# Minibinder design against an XRE family transcriptional regulator

The target is an XRE family transcriptional regulator from Alphaproteobacteria.

Target sequence: MSEFSQPFASVWDAIEETPEEAEHMKLRAALMRTITQHVRDELLQRQGLSQSDAAQRLGMTQPRLSDLLRGKIGLFSIDALVGIGAKAGMRFEITPITHHAA

Starting binder sequence: SLTEAMKELIESLKKTLRVLENNDLDMEELEEVRKIAIEQLAIFRKLLADATEDNKDYIKEIRSLLRDIFALIDYKMSRLKKEAAAQ

Predicted complex (target, then binder):
């Protein structure tokens, strides 16, 4: 049976080399998902902005916004995502999860 | 060889990513693509066990493709679930 079926709580634990890198990617993916959803729902749908106008609002080029909307996570650091979220009118609260070893 | 196996995995991952990028998949189709991606991840894990420093660039590329694939699957599934809940 695949080693992937062992005690990996998420795919990131199997993809990344270290637990620290896995936690980084878990947060990065959550930010990517949340910000992309907000841009589509708030800027594109509710406000009716074109992708060009949304990109201008977010301080980026239209091709970079297209990469965001297509989920190209490798092109967006956590720093970049936080900045995009702020320009999109988002605020984030962080609640850490504490793991207890069995 | 290990190098040929890694190259084959890279090409397989690129095809998976293109399917995700170029198609408007429903939940059932996304679940099938996710199963394929999990099998590709399992293959990567096996190749890692035998990998050496000579393979580091291939490993980096495979990991990058896996990141993009799973992030995109996660986003698409989340989007479809949100759309279903809004109906």
């Amino acid at each position: 049976m695949s080693e992937f079926s062992q005690p990996f709580a998420s795919v990131w634990d199997a993809i990344e080399e270290t637990p620290e890198e896995a936690e980084h990617m878990k947060l990065r993916a959550a930010l990517m998902r949340t910000i992309t959803q907000h841009v589509r729902d708030e800027l594109l749908q509710r406000q009716g902005l074109s992708q060009s106008d949304a990109a201008q609002r977010l301080g980026m080029t239209q091709p970079r916004l297209s990469d965001l909307l297509r989920g190209k996570i490798g092109l967006f650091s956590i720093d970049a995502l936080v900045g995009i979220g702020a320009k999109a009118g988002m605020r984030f609260e962080i609640t850490p999860i504490t793991h207890h070893a069995a | 060889s290990l190098t040929e196996a890694m190259k084959e995995l890279i090409e397989s991952l690129k095809k998976t990513l293109r399917v995700l990028e170029n198609n408007d998949l429903d939940m059932e189709e996304l679940e099938e693509v996710r199963k394929i991606a999990i099998e590709q991840l399992a293959i990567f894990r096996k190749l890692l066990a035998d990998a050496t420093e000579d393979n580091k660039d291939y490993i980096k590329e495979i990991r990058s493709l896996l990141r993009d694939i799973f992030a995109l699957i996660d986003y698409k599934m989340s989007r479809l679930k949100k759309e279903a809940a809004a109906q």

All structures and binding outcomes described here were computed, and none was measured in an experiment.

## Trial 1: Y75W

Changing Y75W, in the binder's third helix, weakened the modelled interaction. The tyrosine had rested against target R33 and T36 and hydrogen-bonded to R40. Tryptophan still touched T36 and R40, but lost the hydrogen bond and the R33 contact, and binder R79 lost its salt bridge with target D41. The larger ring may have been an awkward fit. The starting sequence remained the working design.

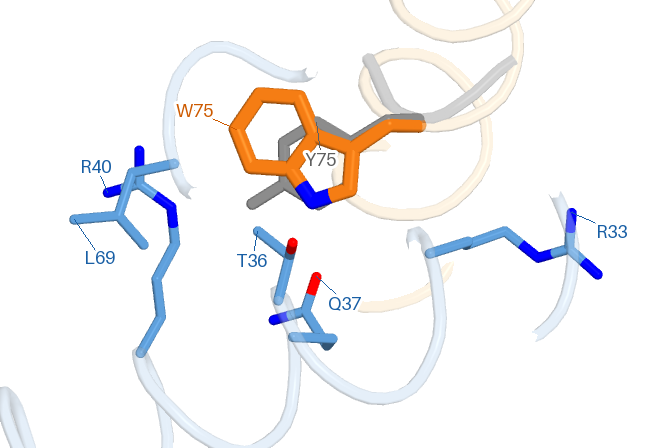
Y75W near target R33, T36, Q37, R40 and L69, with the old side chain in gray, the new one in orange and target residues in blue. These views use one predicted model apiece and draw its polar contacts as dashes; only those that persist from model to model count as bonds in the text.

## Trial 2: S78T

With S78T, the modelled interaction became weaker. Serine and threonine both lay against target R33 from the third helix, but the salt bridge from binder R79 to target D41 disappeared. Threonine's extra methyl group may have nudged this end of the helix. The change was dropped.

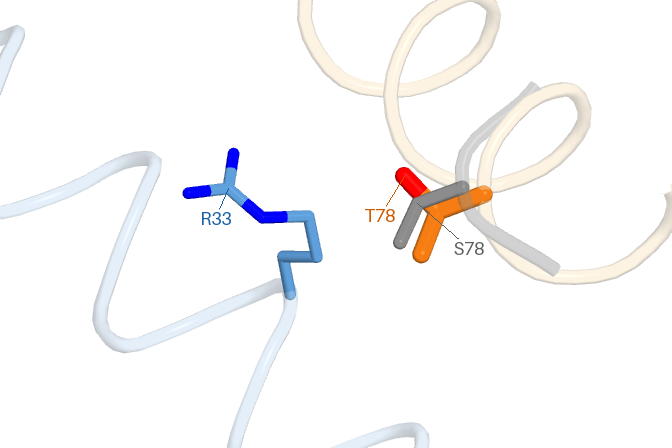
S78T beside target R33.

## Trial 3: L17Q, A71T, K81R

L17Q, A71T and K81R together strengthened the modelled interaction. In the third helix, A71 had touched target W12 and I73, whereas threonine touched G71 and I73. Position 17, in the first helix, went from no consistent contact to grazing target K72, and position 81 stayed clear of the target.

Unchanged binder residues also gained partners: E21 formed a salt bridge with target K72, D68 met that same lysine, and L72 met target R70. Closer engagement of this target loop plausibly explained the gain, though no single change could be credited. All three were carried into the working design.

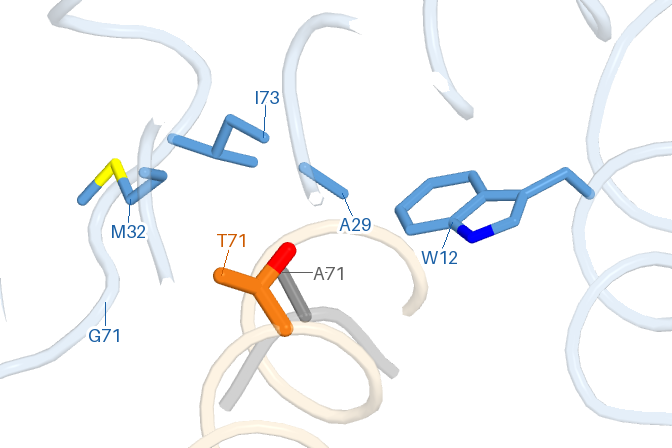
A71T among target W12, A29, M32, G71 and I73.

## Trial 4: L66I, D68E, Y75W

The combination of L66I, D68E and Y75W gave a weaker modelled interaction. Isoleucine kept leucine's contact with target I15. The longer glutamate at 68 formed a salt bridge with target K72 but gave up aspartate's hydrogen bond to the I73 backbone. Tryptophan left Q37 and R40, tyrosine's hydrogen-bond partner, and spread over target M32, R33, T36, L69 and G71.

Binder F44 gained a contact with target I15, and S78 a hydrogen bond to R33, while binder L41, F70 and T71 lost contacts with target V11, I15 and G71, respectively. Y75W had been unfavorable alone and may have contributed again. The set was discarded.

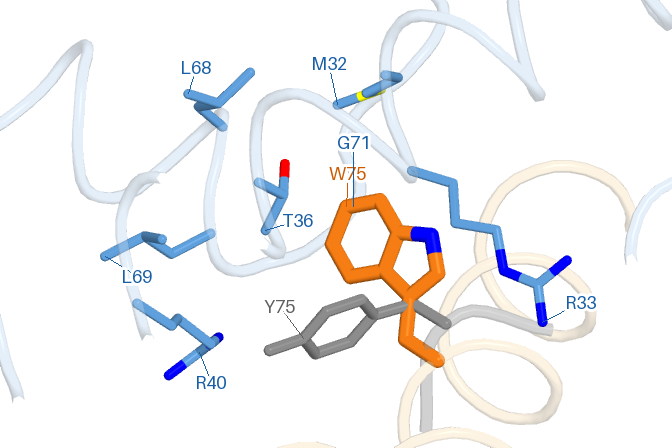
Y75W with target M32, R33, T36, R40, L68, L69 and G71.

## Trial 5: Q17F, L66I, D74A

After Q17F, L66I and D74A, the modelled interaction was far weaker. The binder could not be placed reliably, so the new contacts were unknown. Previously, Q17 had grazed target K72, L66 had leaned on I15, and D74 had formed a salt bridge with R33. Alanine cannot supply that charge pair, which made D74A a reasonable suspect, but its effect was not isolated. The working design stayed as it was.

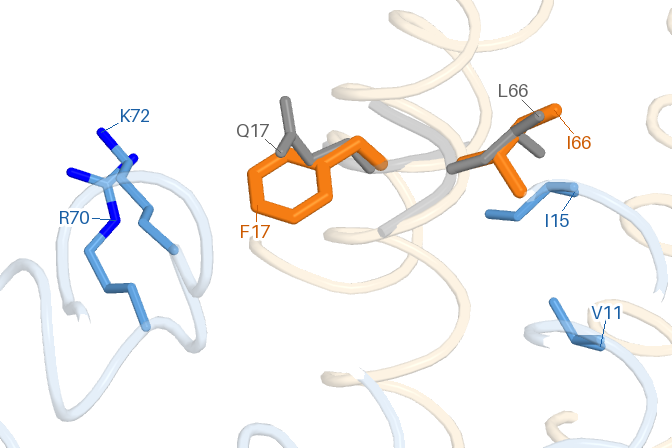
L66I and Q17F with target V11, I15, R70 and K72.

## Trial 6: Y75L

The modelled interaction grew stronger with Y75L. Tyrosine had reached along target R33, T36, Q37 and R40, hydrogen-bonding to R40. Leucine instead settled against M32 and R33. The hydrogen bond was therefore dispensable, and a purely nonpolar side chain seemed better suited to the methionine and the hydrocarbon stem of the arginine. Y75L joined the working design.

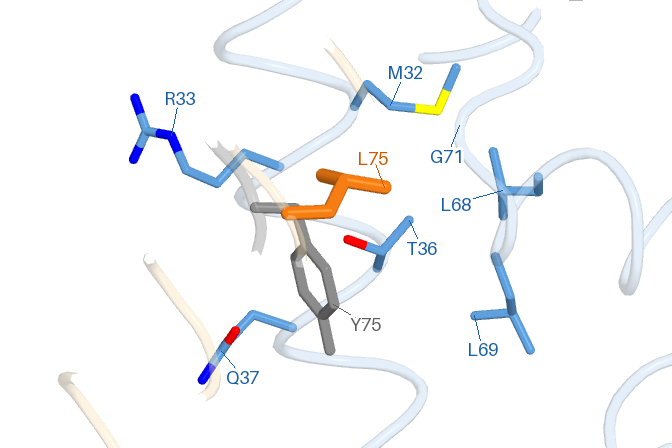
Y75L among target M32, R33, T36, Q37, L68, L69 and G71.

## Trial 7: L75I

L75I left the modelled interaction about the same. Isoleucine kept the contact with target R33 and exchanged M32 for T36. The two side chains match in size and differ in branching, so the site appeared to accept more than one nonpolar shape. Leucine was retained.

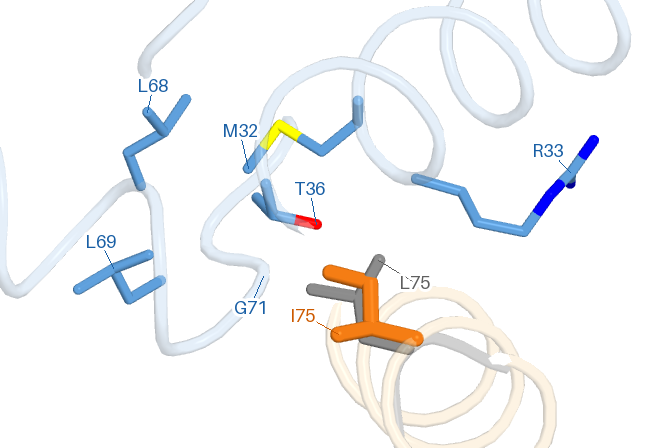
L75I near target M32, R33, T36, L68, L69 and G71.

## Trial 8: L75F

L75F made no appreciable difference to the modelled interaction. Phenylalanine kept target M32 and R33 and extended to T36, L69 and G71, while binder F70 lost contact with target I15. The wider footprint brought no net benefit, perhaps because of that trade. A ring was tolerated here, hinting that the polar groups or exact shapes of tyrosine and tryptophan had been the drawback. The working design kept L75.

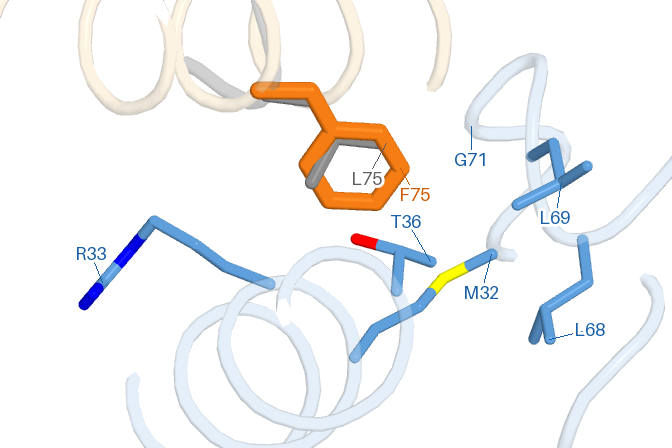
L75F alongside target M32, R33, T36, L68, L69 and G71.

## Trial 9: R45M, D68Y, F70R

Introducing R45M, D68Y and F70R weakened the modelled interaction sharply. No dependable binding arrangement emerged. In the working design, R45 in the second helix had hydrogen-bonded to the backbone of target A14, D68 had touched K72 and bonded to the I73 backbone, and F70 had covered V11 and I15.

Methionine lacks arginine's hydrogen-bond donors, tyrosine is much bulkier than aspartate, and arginine at 70 would bring a charge to a hydrophobic patch. Any of these could have been responsible, and none was kept.

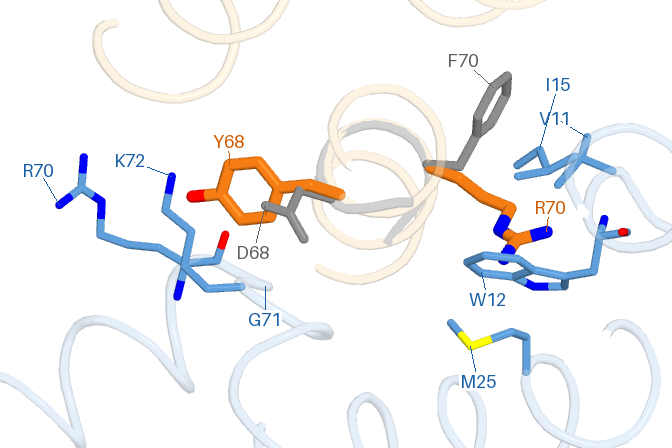
D68Y and F70R, with the variant laid onto the earlier design's pose, near target V11, W12, I15, M25, R70, G71 and K72.

## Trial 10: R67Q, T71L, K82L

A weaker modelled interaction followed R67Q, T71L and K82L. Glutamine at 67 still lay against target W12 and M25, but the salt bridge with E16 became a hydrogen bond. Leucine at 82 kept target Q37 and lost lysine's salt bridge with D41. Leucine at 71 added target A29 and M32 to G71 and I73, while binder L75 lost M32.

The missing charge pairs may have outweighed the added nonpolar contact, although the changes were not separated. The working design was unchanged.

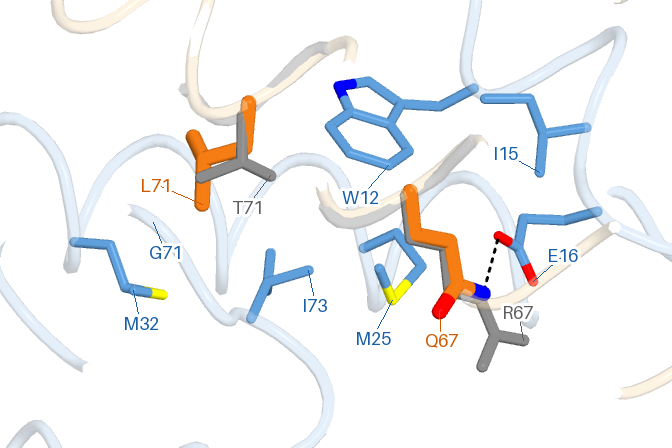
R67Q and T71L with target W12, I15, E16, M25, M32, G71 and I73.

## Trial 11: L41R

L41R made the modelled interaction much weaker. From the second helix, arginine touched target A14 and I15 just as leucine had. However, binder F70 lost I15, and D74 picked up target F8. A long, charged side chain probably fitted poorly in this nonpolar spot and disturbed the packing around it. Leucine stayed.

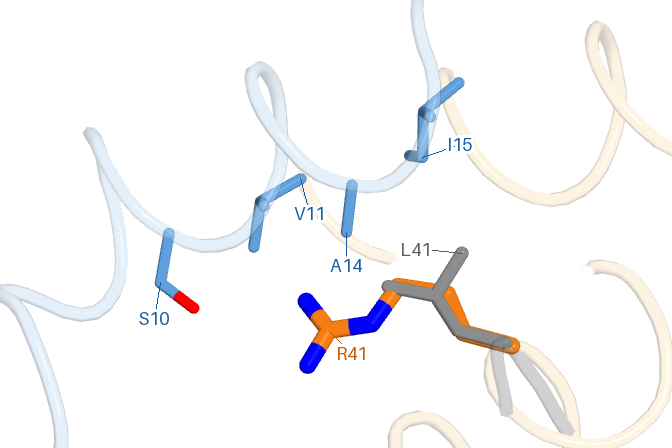
L41R near target S10, V11, A14 and I15.

## Trial 12: N55H

The modelled interaction was essentially unchanged by N55H. Neither asparagine nor histidine at this third-helix position made a lasting contact with the target, so the swap presumably had little to act on. It was not carried forward.

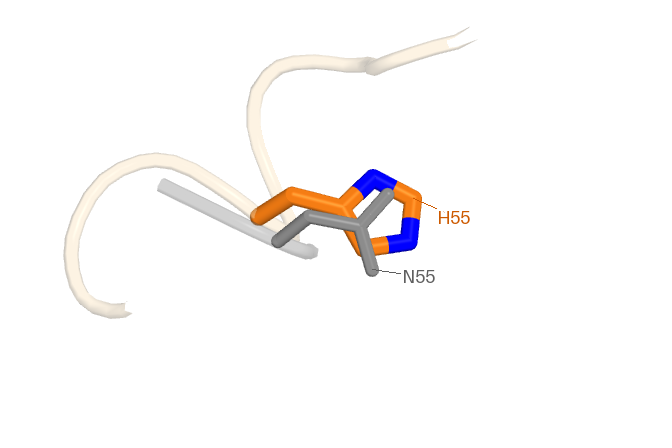
N55H, with no target residue close enough to be drawn.

## Trial 13: R79K

With R79K, the modelled interaction held steady. Lysine lay against target R40 as arginine had. Both offer a long, flexible stem and a positive charge, and arginine's particular end group did not seem necessary. The working design kept R79.

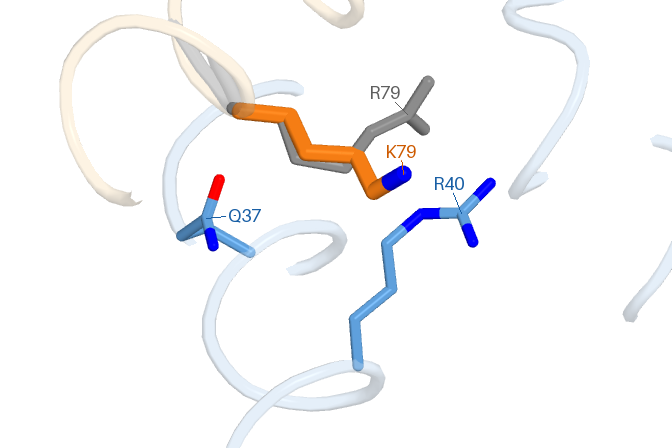
R79K beside target Q37 and R40.

## Trial 14: Q17N

Q17N produced a modelled interaction of similar strength. Both amides only brushed target K72 from the first helix. Shortening the side chain by one carbon probably mattered little at so marginal a contact, and glutamine was retained.

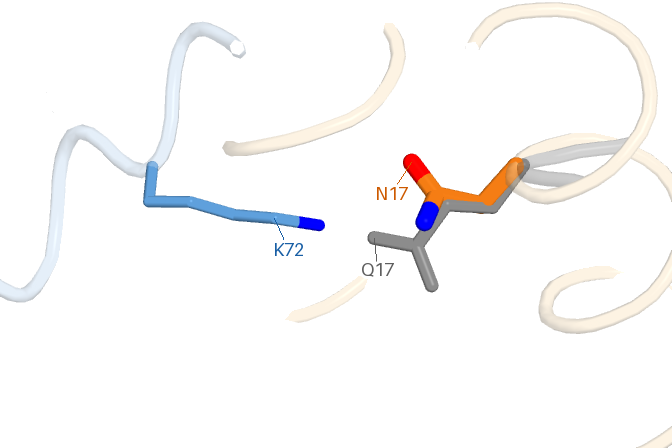
Q17N next to target K72.

## Trial 15: L41V

L41V had little effect on the modelled interaction. Valine still touched target A14 but no longer reached I15, which binder R63, L66 and F70 continued to contact. A smaller side chain was apparently acceptable when it remained aliphatic. With nothing gained, L41 remained in the working design.

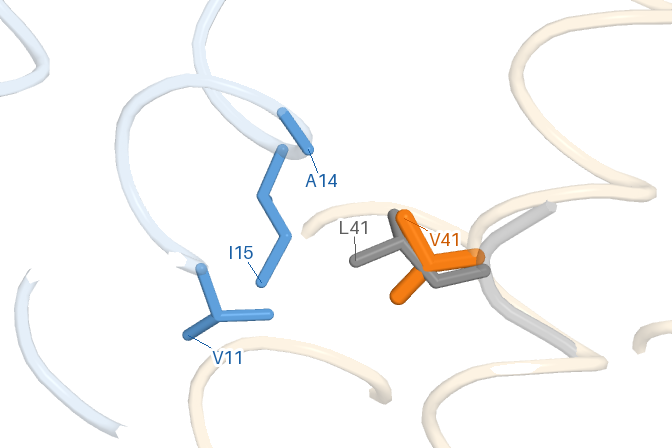
L41V near target V11, A14 and I15.

## Trial 16: L41F

The modelled interaction weakened greatly with L41F. Phenylalanine touched target A14 and I15, like leucine, but other binder residues were affected. R45 lost both its packing against A14 and its hydrogen bond to that residue's backbone, and R63 stopped packing against I15.

Taken with the arginine and valine results, this suggested limited room at position 41, where being hydrophobic was not enough. The change was rejected.

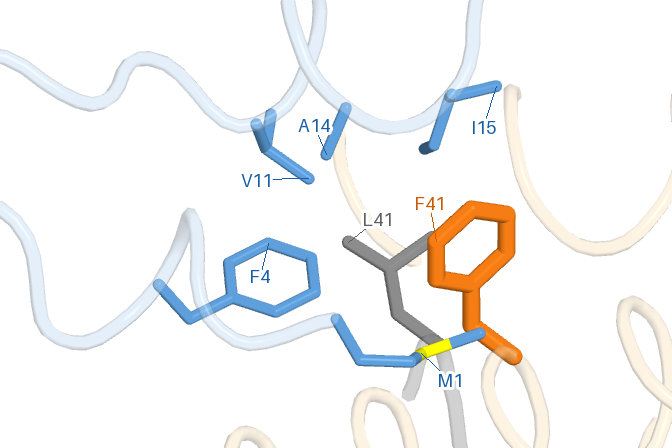
L41F with target M1, F4, V11, A14 and I15.

## Trial 17: R67M

Changing R67M led to a far weaker modelled interaction. Methionine preserved the third helix's contacts with target W12 and M25 and added I73, but could not form arginine's salt bridge with E16. This single change pointed to the charge pair as important, consistent with the weaker prediction for the set containing R67Q. Arginine was kept.

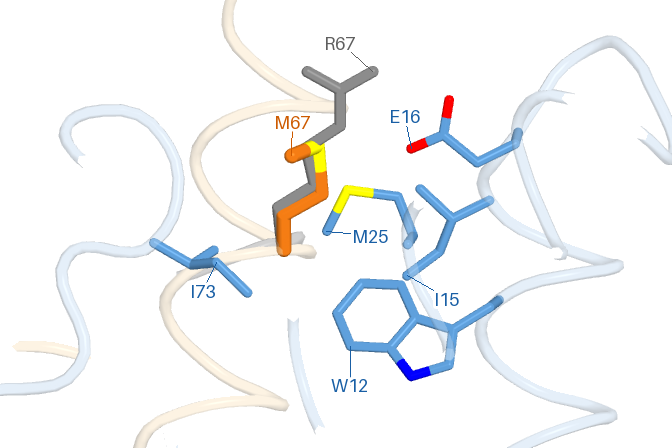
R67M among target W12, I15, E16, M25 and I73.

## Trial 18: R79Q

R79Q neither strengthened nor weakened the modelled interaction to any clear degree. Arginine had rested against target R40, whereas glutamine only skimmed Q37, R40 and D41. By this stage R79 no longer had its original salt bridge with D41, which may explain why its charge could be spared. The working design was left alone.

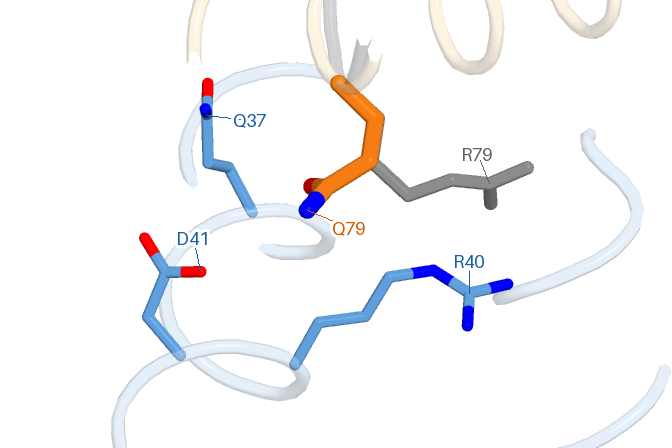
R79Q near target Q37, R40 and D41.

## Trial 19: L41M, L66A, L75A

Together, L41M, L66A and L75A left the modelled interaction much weaker. Methionine at 41 kept target I15 but lost A14, and alanine at 66 still touched I15. Alanine at 75 lost M32 and R33, and neighboring binder D74 lost its salt bridge with target R33.

Trimming two leucines probably left the interface underfilled, though the methionine could also have contributed. These changes were not adopted.

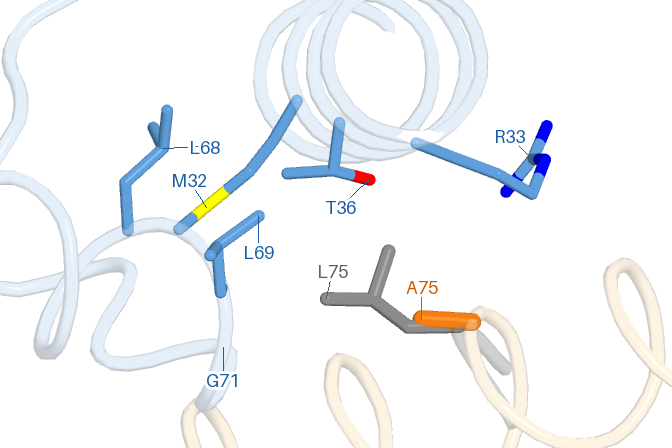
L75A with target M32, R33, T36, L68, L69 and G71.

## Final design

The best design was the one from trial 6, carrying L17Q, A71T, K81R and Y75L. Its modelled interaction was far stronger than that of the starting binder, and its interface was predicted with confidence.

Final binder sequence: SLTEAMKELIESLKKTQRVLENNDLDMEELEEVRKIAIEQLAIFRKLLADATEDNKDYIKEIRSLLRDIFTLIDLKMSRLRKEAAAQ

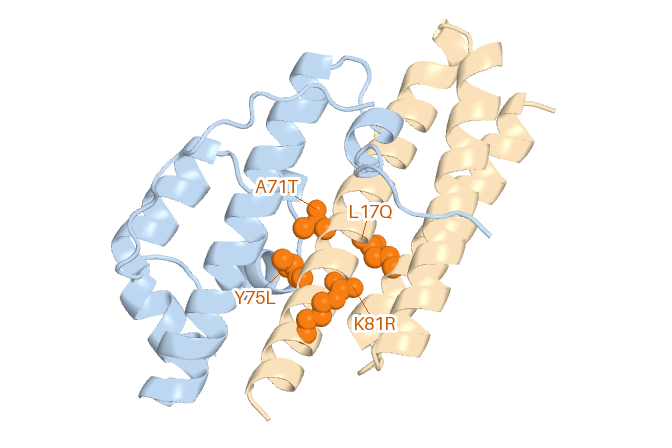
The whole final complex, with the target in pale blue, the binder in pale orange and side chains that differ from the start as orange spheres.

## What the predictions favored

The binder's third helix carried most of the interface. Binder L66 and F70, with L41 from the second helix, covered the hydrophobic patch of target V11, A14 and I15, while R45 and R63 hydrogen-bonded to the target backbone there. The predictions favored a compact aliphatic residue at 41, either leucine or valine, and strongly disfavored arginine and phenylalanine.

At binder position 67 they favored arginine, which combined packing against target W12 and M25 with a salt bridge to E16. At 75 they favored a substantial nonpolar side chain beside target R33. Leucine, isoleucine and phenylalanine performed alike, leucine improved on tyrosine, and tryptophan fell below tyrosine. Serine was preferred to threonine at 78, while positions 17, 55 and 79 tolerated the polar swaps tried singly.

The best design also matched the target's charges, pairing binder E21 with R70 and K72, D74 with R33, and K82 with D41. Binder D68, T71 and L72 engaged the target stretch from R70 to I73. These positions were either untested or changed only in combinations, so their individual value remained uncertain. Overall, the predictions argued against crowding position 41, trimming the interface leucines to alanine, or trading salt bridges for extra nonpolar contact.